# Side chains at the interface of a nanobody and a peptidoglycan-binding protein

The target is a peptidoglycan-binding protein from *Bradyrhizobium*, or possibly one domain of it: MRERSTLGDRARSTILRPSAPIPLGNRNERRIAAVQRALTKYGYGQLQPTGTGGTDTQAAIVKFERSRKLPVTGQVSDRLVRELTAVIGHPVE

The starting binder is a nanobody (VHH) of 116 residues: QVQLVESGGGLVQPGGRLRLSCAASGFSFSNMFYQWYRQSPGTERELVAAIMDPVNYTDYGDSVKGRFTISRDNAKTTVYLEMNSLKPEDTATYYCSAGTITKTYWGRGTQVTVSS

Co-folded model of the target and the binder:
Amino acid sequence: MRERSTLGDRARSTILRPSAPIPLGNRNERRIAAVQRALTKYGYGQLQPTGTGGTDTQAAIVKFERSRKLPVTGQVSDRLVRELTAVIGHPVE
Amino acid sequence: QVQLVESGGGLVQPGGRLRLSCAASGFSFSNMFYQWYRQSPGTERELVAAIMDPVNYTDYGDSVKGRFTISRDNAKTTVYLEMNSLKPEDTATYYCSAGTITKTYWGRGTQVTVSS
Repeated sequence: MRERSTLGDRARSTILRPSAPIPLGNRNERRIAAVQRALTKYGYGQLQPTGTGGTDTQAAIVKFERSRKLPVTGQVSDRLVRELTAVIGHPVE
Repeated sequence: QVQLVESGGGLVQPGGRLRLSCAASGFSFSNMFYQWYRQSPGTERELVAAIMDPVNYTDYGDSVKGRFTISRDNAKTTVYLEMNSLKPEDTATYYCSAGTITKTYWGRGTQVTVSS
């Protein structure tokens, strides 16, 4: 897939009321938040799914990468998402 | 903007030692994931060492384990690579990197040459 997602994935900030604040990075911040949720659920950290990352998110990624014997990057990447998907058995959301 | 400047490379005899420094400057450098990589002509860049401080994470490439030590000085925002028992196969350009979960910053590299 070429990242040409549906138009809904580029959702505007017209959606006003789940939480303040509304993430500005749209797809990337939603992806990071989904990764944070998956890493927390599977015991790699205790992360709030903020869509932004600090040291705690990076450390959780590193722990996961090491446990899976992946190249250790500490980064949210397509590889990280594929490997998380394989572990959890459904799309990272 | 984040800037990484490596220093301490040079020519050394087999069995010798060097200490590389990676001086980081720019905004909000604390608690980044720091790595040393190296690359010889005709090869891919390979991980040499990594450090992430608040979780006491360190790691080393298999070929340097036991000989190289990564460390950092948070007050100086500087990462070090102490290289002992150097071998000709350690000859390479050594690069420092600093990373967030989405970005990697690279230095320009410093040359290490191990030769008789």

Residues are numbered sequentially along each chain, with no antibody numbering scheme. All structures and binding outcomes here are computed rather than measured.

## The site

The target presents a helix carrying T55, T57, Q58, A59, I61, V62, K63 and R66, and beside it a loop stretch from V72 to V76. Target I32 and G53 lie at one end of this surface.

All three binding loops of the nanobody take part. In CDR1, N31 touches target T55, F33 spans helix and loop, and Q35 hydrogen-bonds to the backbone of target V72. In CDR2, M52, P54, V55 and Y57 lie along the helix, and D59 forms a salt bridge with target R66. CDR3 sets I101 between helix and loop and makes hydrogen bonds, mostly through its backbone, to target Q58, Q75 and V76.

Each variant is compared with the parent sequence, meaning the best design at that point. All substitutions are in the binder.

## I101V

When I101V is introduced into the starting design, predicted binding holds steady. The CDR3 isoleucine contacts target I32, G53, T57, Q58, I61 and V76. Valine, one carbon smaller, keeps the backbone hydrogen bond with target V76 but stops packing against I32, I61 and V76. Binder T100 also loses its backbone hydrogen bond to target Q58. These losses appear to cost little, and the parent sequence stays as it is.

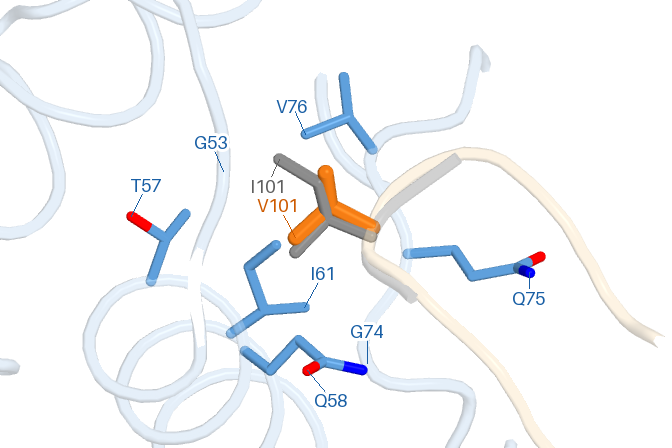
I101V is shown with the old side chain in gray, the new one in orange and target residues, including Q58, I61 and V76, in blue. These views use one predicted model apiece and draw its polar contacts as dashes; some don't hold up in repeat predictions, and the text doesn't count them.

## G99H

The predicted interface of G99H is likely as good as that of the parent sequence. Glycine at this CDR3 position bonds to target Q58 through its backbone, and histidine does the same without adding any packing. Binder D59 loses its salt bridge with target R66, and binder T100 its bond to target Q58, which suggests that neither is essential. The substitution is not carried forward.

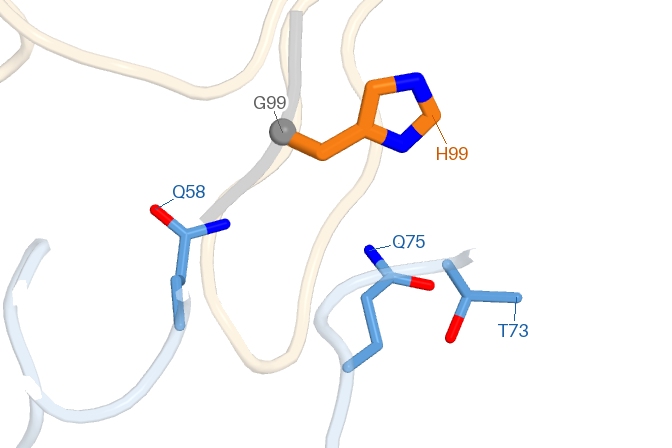
G99H is shown beside target Q58, T73 and Q75.

## F33Q and I101F

Versus the parent sequence, the variant with F33Q and I101F is predicted to be a far weaker binder. Before the change, binder F33 rests against target Q58, V62, V72, T73 and G74, while I101 sits between helix and loop. The variant cannot be placed reliably, so its contacts are unknown. Glutamine removes an aromatic surface and phenylalanine may crowd the space at 101, but the two effects cannot be separated. Both substitutions are dropped.

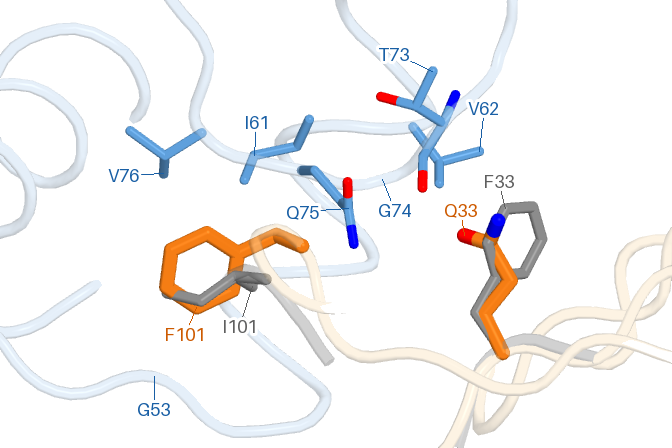
F33Q and I101F are laid onto the earlier design's pose, near target I61, V62, T73 and V76.

## V55I

With V55I in the parent sequence, predicted binding improves. Valine at this CDR2 position touches target A59, whereas isoleucine reaches V62 and K63, a turn further along the target helix. The extra carbon plausibly gives better nonpolar packing, since even lysine offers a hydrocarbon stretch below its charged tip. V55I is carried forward.

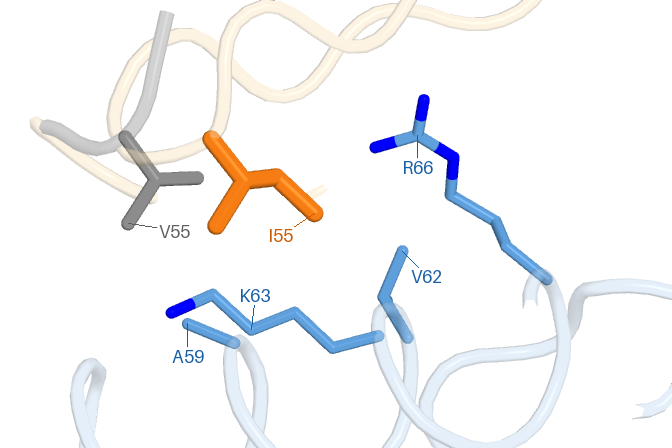
V55I is shown against target A59, V62, K63 and R66.

## F33T

For F33T, the modelled interface is likely far worse than that of the parent sequence. The CDR1 phenylalanine now lies against target Q58, V72 and T73. Threonine exchanges this packing for backbone and side-chain hydrogen bonds to target Q58, while binder T100 loses its own bond to that residue. The new bonds apparently cannot replace the ring, perhaps because polar groups must give up water to form them. F33 stays.

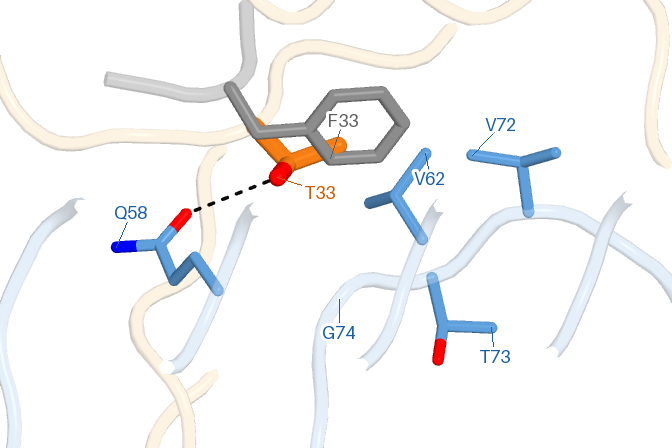
F33T is shown among target Q58, V62, V72, T73 and G74.

## T100Y

Compared with the parent sequence, T100Y is expected to bind far more weakly. The backbone of this CDR3 threonine hydrogen-bonds to target Q58 and Q75. Tyrosine loses both bonds and only grazes target T52, Q58 and Q75. Binder I101 also leaves target I61, although F33 gains target G74. The bulky ring probably disturbs the seating of CDR3 while finding little to pack against. T100 is retained.

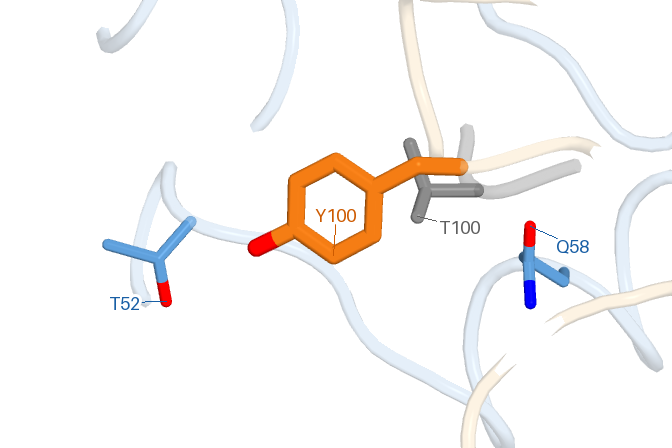
T100Y is shown near target T52 and Q58.

## G99L and I101A

When G99L and I101A enter CDR3 together, predicted binding declines. Leucine keeps the backbone bond to target Q58 and adds packing against target Q75. Alanine keeps the backbone bond with target V76, but of the isoleucine's broad packing only target G53 remains. The loss at 101 may outweigh any gain at 99, though this pair isolates neither. The parent sequence is unchanged.

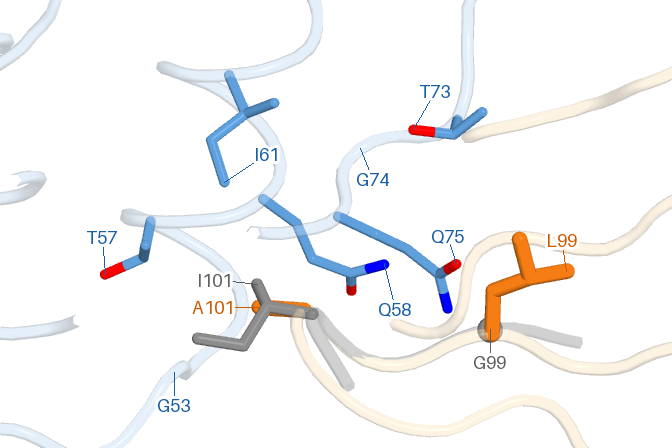
G99L and I101A are shown with target G53, Q58, I61 and Q75.

## M52F and I101V

With M52F and I101V, the computed interface is likely better than that of the parent sequence. In CDR2, phenylalanine keeps the methionine's contacts with target Q58 and A59 and extends to V62. In CDR3, valine gives up target I32 but this time holds the isoleucine's other contacts.

I101V alone was neutral earlier, so the broader nonpolar face of F52 is a plausible source of the gain. That remains an inference, because M52F is not tested alone and the background has changed. Both substitutions join V55I in the parent sequence.

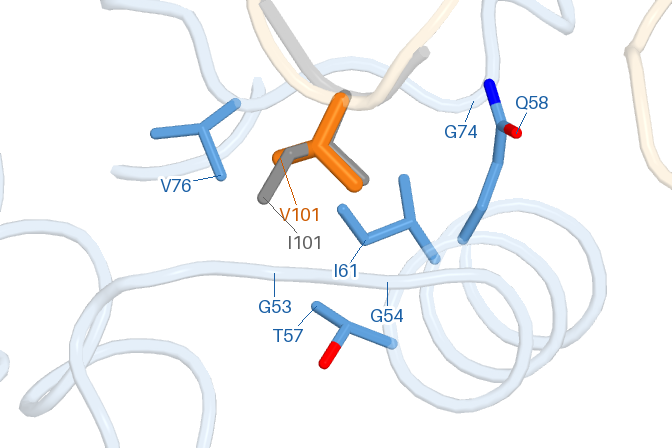
I101V is shown among target G53, T57, Q58, I61 and V76.

## F33S and F52L

Against the new parent sequence, the variant with F33S and F52L is predicted to bind far more weakly. Two rings go at once: F33, which contacts target V72 and T73, and F52, which contacts target Q58, A59 and V62. No dependable binding arrangement emerges, so contacts cannot show which loss matters more. Neither substitution is kept.

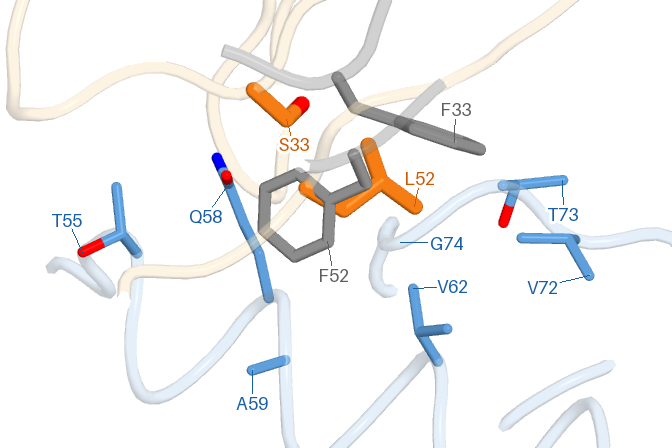
F33S and F52L are shown with target Q58, A59, V62, V72 and T73.

## F33S

When F33S is introduced alone, predicted binding falls sharply. Like threonine, serine trades packing on the target loop for hydrogen bonds to target Q58, and binder T100 loses its bond there. Binder F52 moves from target Q58 and A59 to V72 and T73, the surface the ring has vacated, while binder I55 picks up target A59. This rearrangement evidently does not compensate. F33S, which is discarded, could by itself account for the preceding result.

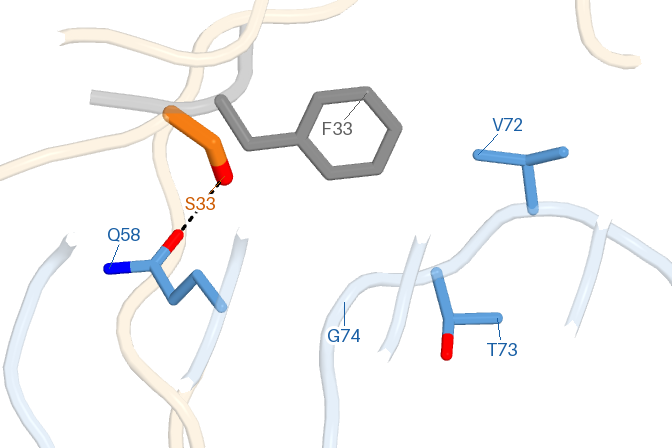
F33S is shown beside target Q58, V72, T73 and G74.

## Y57N

The predicted interface of Y57N is likely much poorer than that of the parent sequence. This CDR2 tyrosine lies across target V62, R66 and V72, linking helix and loop. Asparagine offers only a hydrogen bond to target R66, and the nanobody shifts. Binder F33 exchanges target V72 for Q58, binder P54 loses target T55, and binder I55 loses target V62. The tyrosine seems to help position its neighbours, and it stays.

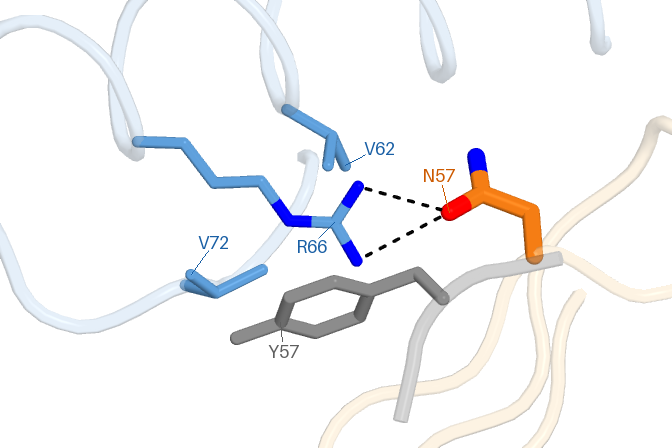
Y57N is shown against target V62, R66 and V72.

## F52E

Versus the parent sequence, F52E is expected to be a far weaker binder. A charged side chain replaces the ring that covers target Q58, A59 and V62. The variant's placement is too uncertain to read contacts from, but a carboxylate would probably be costly to bury against this uncharged patch. F52 is retained.

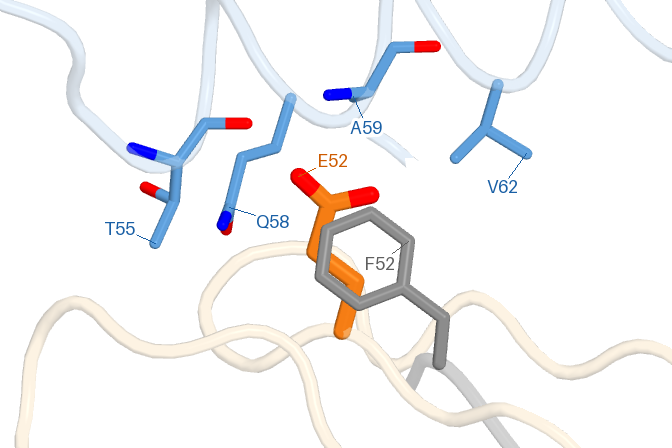
F52E is shown with target T55, Q58, A59 and V62.

## F33W

On introducing F33W, predicted binding drops steeply. Tryptophan keeps the contacts with target V72 and T73 and adds V62, but its neighbours rearrange. Binder F52 exchanges target V62 for T55, binder I55 exchanges target K63 for A59, and T100 loses its bond to target Q58. The larger ring may displace CDR2 from its preferred packing. Together with threonine and serine, this suggests that both size and nonpolar character matter here, and F33 stays.

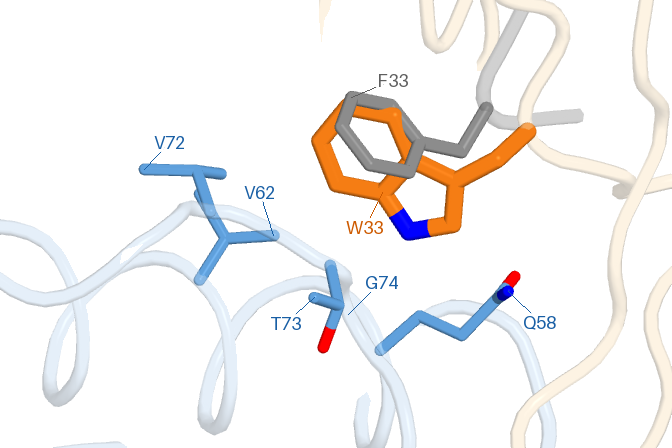
F33W is shown among target Q58, V62, V72, T73 and G74.

## G99I

For G99I, the modelled interface is likely better than that of the parent sequence. Isoleucine preserves the backbone bond to target Q58 and packs against target Q75, where glycine has no side chain to offer. Binder F33 gains target Q58 and G74, and binder I55 gains target A59, although T100 loses its bond to target Q58.

The added packing plausibly explains the gain, since histidine made none and was neutral. Leucine also reached target Q75, but I101A may have masked any benefit. G99I is carried forward.

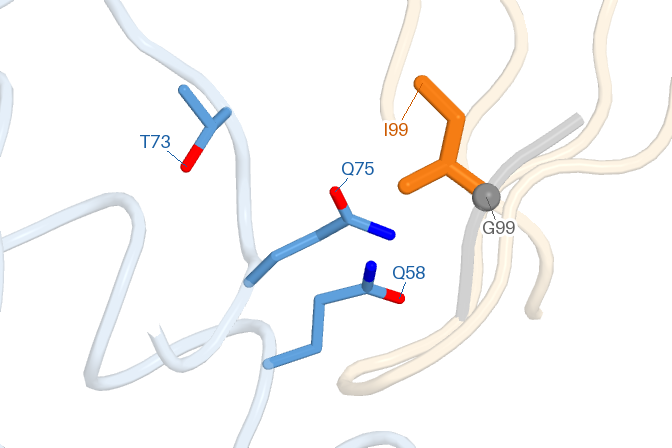
G99I is shown beside target Q58, T73 and Q75.

## V101A

Relative to the parent sequence, V101A is predicted to bind much more weakly. Alanine retains target G53 and the backbone bond with target V76, but loses the valine's packing against target T57, Q58, I61 and V76. Elsewhere, binder F33 gains target V62, binder F52 gains target T55, and T100 recovers its bond to target Q58. These gains apparently cannot make up for an underfilled space between helix and loop. V101 stays.

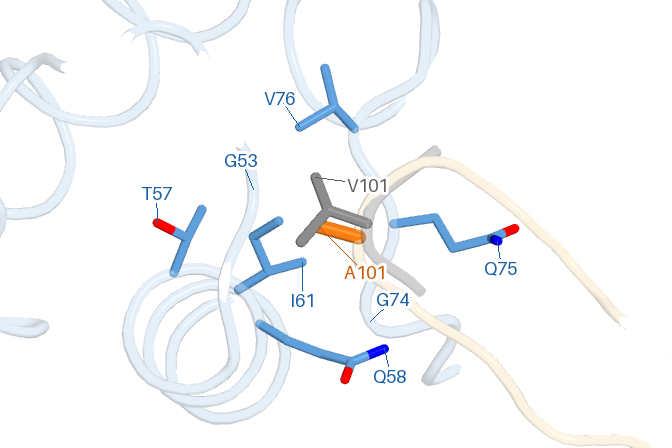
V101A is shown among target G53, T57, Q58, I61 and V76.

## K103M

When K103M is introduced into the parent sequence, predicted binding is about the same. Both lysine and methionine at this CDR3 position hydrogen-bond to target Q75 through the backbone, so the positive charge seems to contribute little. The parent sequence keeps K103.

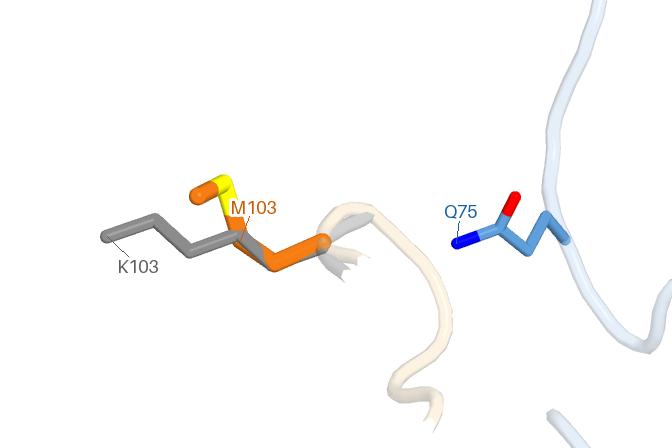
K103M is shown next to target Q75.

## I55L and I99E

With I55L and I99E, the computed interface is likely far worse than that of the parent sequence. Beforehand, binder I55 contacts target A59, V62 and K63, while I99 packs against target Q75 and bonds to Q58. The variant has no trustworthy bound structure to compare. Leucine moves a branch point and glutamate puts a charge at a packing position, so either or both could be responsible. Neither is adopted.

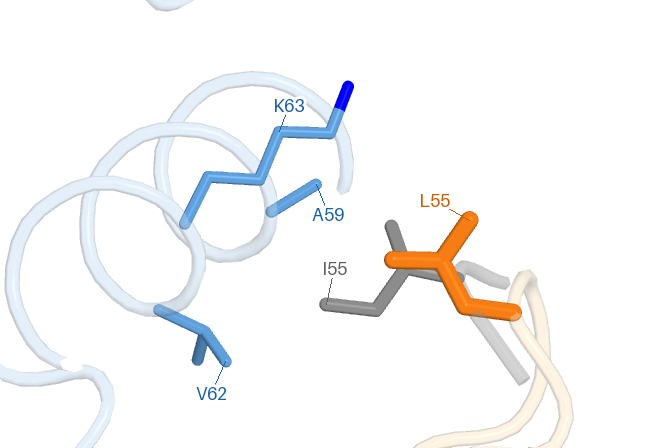
I55L is laid onto the earlier design's pose, beside target A59, V62 and K63.

## I99F

Versus the parent sequence, I99F is predicted to be about as good a binder. Phenylalanine keeps the backbone bond to target Q58 and the packing against Q75, and it also reaches target T73. Binder F33 gains target V62. Position 99 appears to accept nonpolar side chains of different shapes, though the extra contacts bring no clear benefit. I99 stays.

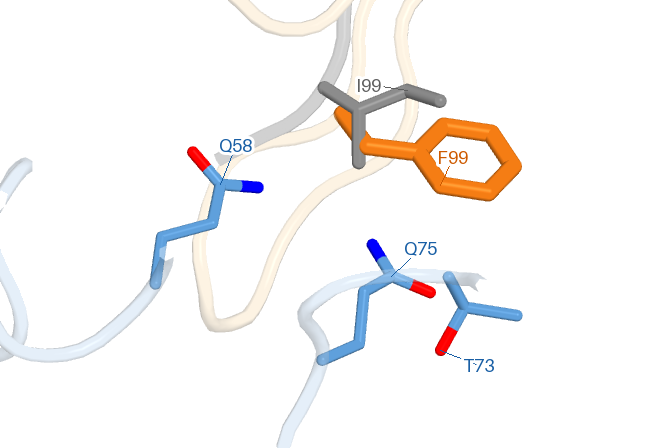
I99F is shown against target Q58, T73 and Q75.

## V101Y and T102S

When V101Y and T102S are introduced together, predicted binding declines sharply. Tyrosine keeps the backbone bond with target V76, touches target I32, T52 and G53, and hydrogen-bonds to the G53 backbone. However, it gives up the valine's packing against target T57, Q58, I61 and V76. Binder T102 only brushes target N28, I32 and Q75, and serine brushes just Q75. Binder T100 regains its bond to target Q58.

A ring too large for the valine's niche is the likelier cause, but a contribution from T102S cannot be excluded. Neither substitution is kept.

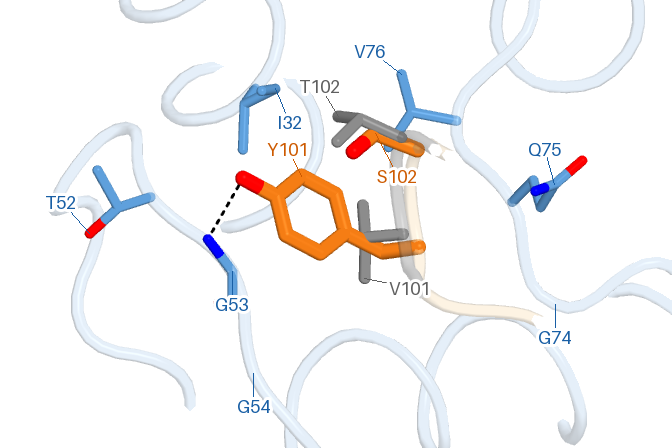
V101Y and T102S are shown with target I32, T52, G53, Q75 and V76.

## The final design

The best design overall carries M52F, V55I, G99I and I101V. It is predicted to bind far better than the starting design, and its interface is modelled with confidence.

Its sequence is: QVQLVESGGGLVQPGGRLRLSCAASGFSFSNMFYQWYRQSPGTERELVAAIFDPINYTDYGDSVKGRFTISRDNAKTTVYLEMNSLKPEDTATYYCSAITVTKTYWGRGTQVTVSS

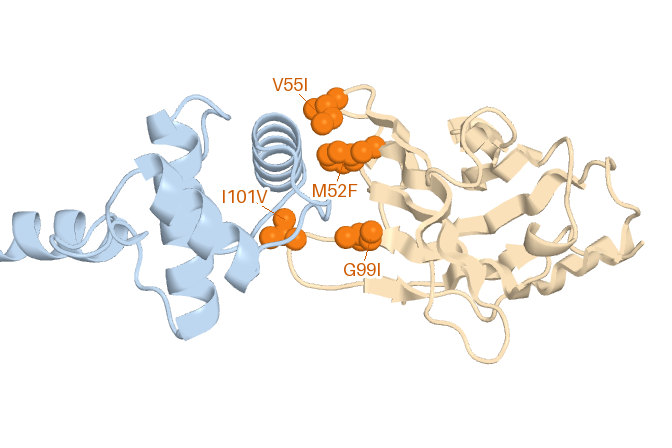
The whole final complex is shown with the target in pale blue, the binder in pale orange and the side chains that differ from the start as orange spheres.

## What this target wants from a binder

The predictions favor closely fitted nonpolar packing across the target's helix and adjacent loop. Three aromatic binder residues carry much of it: F33 against target Q58 and V72 to G74, F52 against target Q58, A59 and V62, and Y57 against target V62, R66 and V72. At binder position 55, isoleucine is favored over valine and extends the packing to target K63.

In CDR3, the predictions favor valine or isoleucine at 101, between target helix and loop, and a sizeable nonpolar residue at 99, either isoleucine or phenylalanine, against target Q75. Backbone hydrogen bonds to target Q58, Q75 and V76 accompany this packing, and binder position 103 accepts lysine or methionine.

The changes to avoid in the binder are small polar residues at 33 or 57, even when they add hydrogen bonds, along with glutamate at 52 and alanine at 101. Excess bulk is also disfavored, as with tryptophan at 33 and tyrosine at 100. Aromatic residues at 101 and glutamate at 99 are suspect, although each appears only alongside another substitution.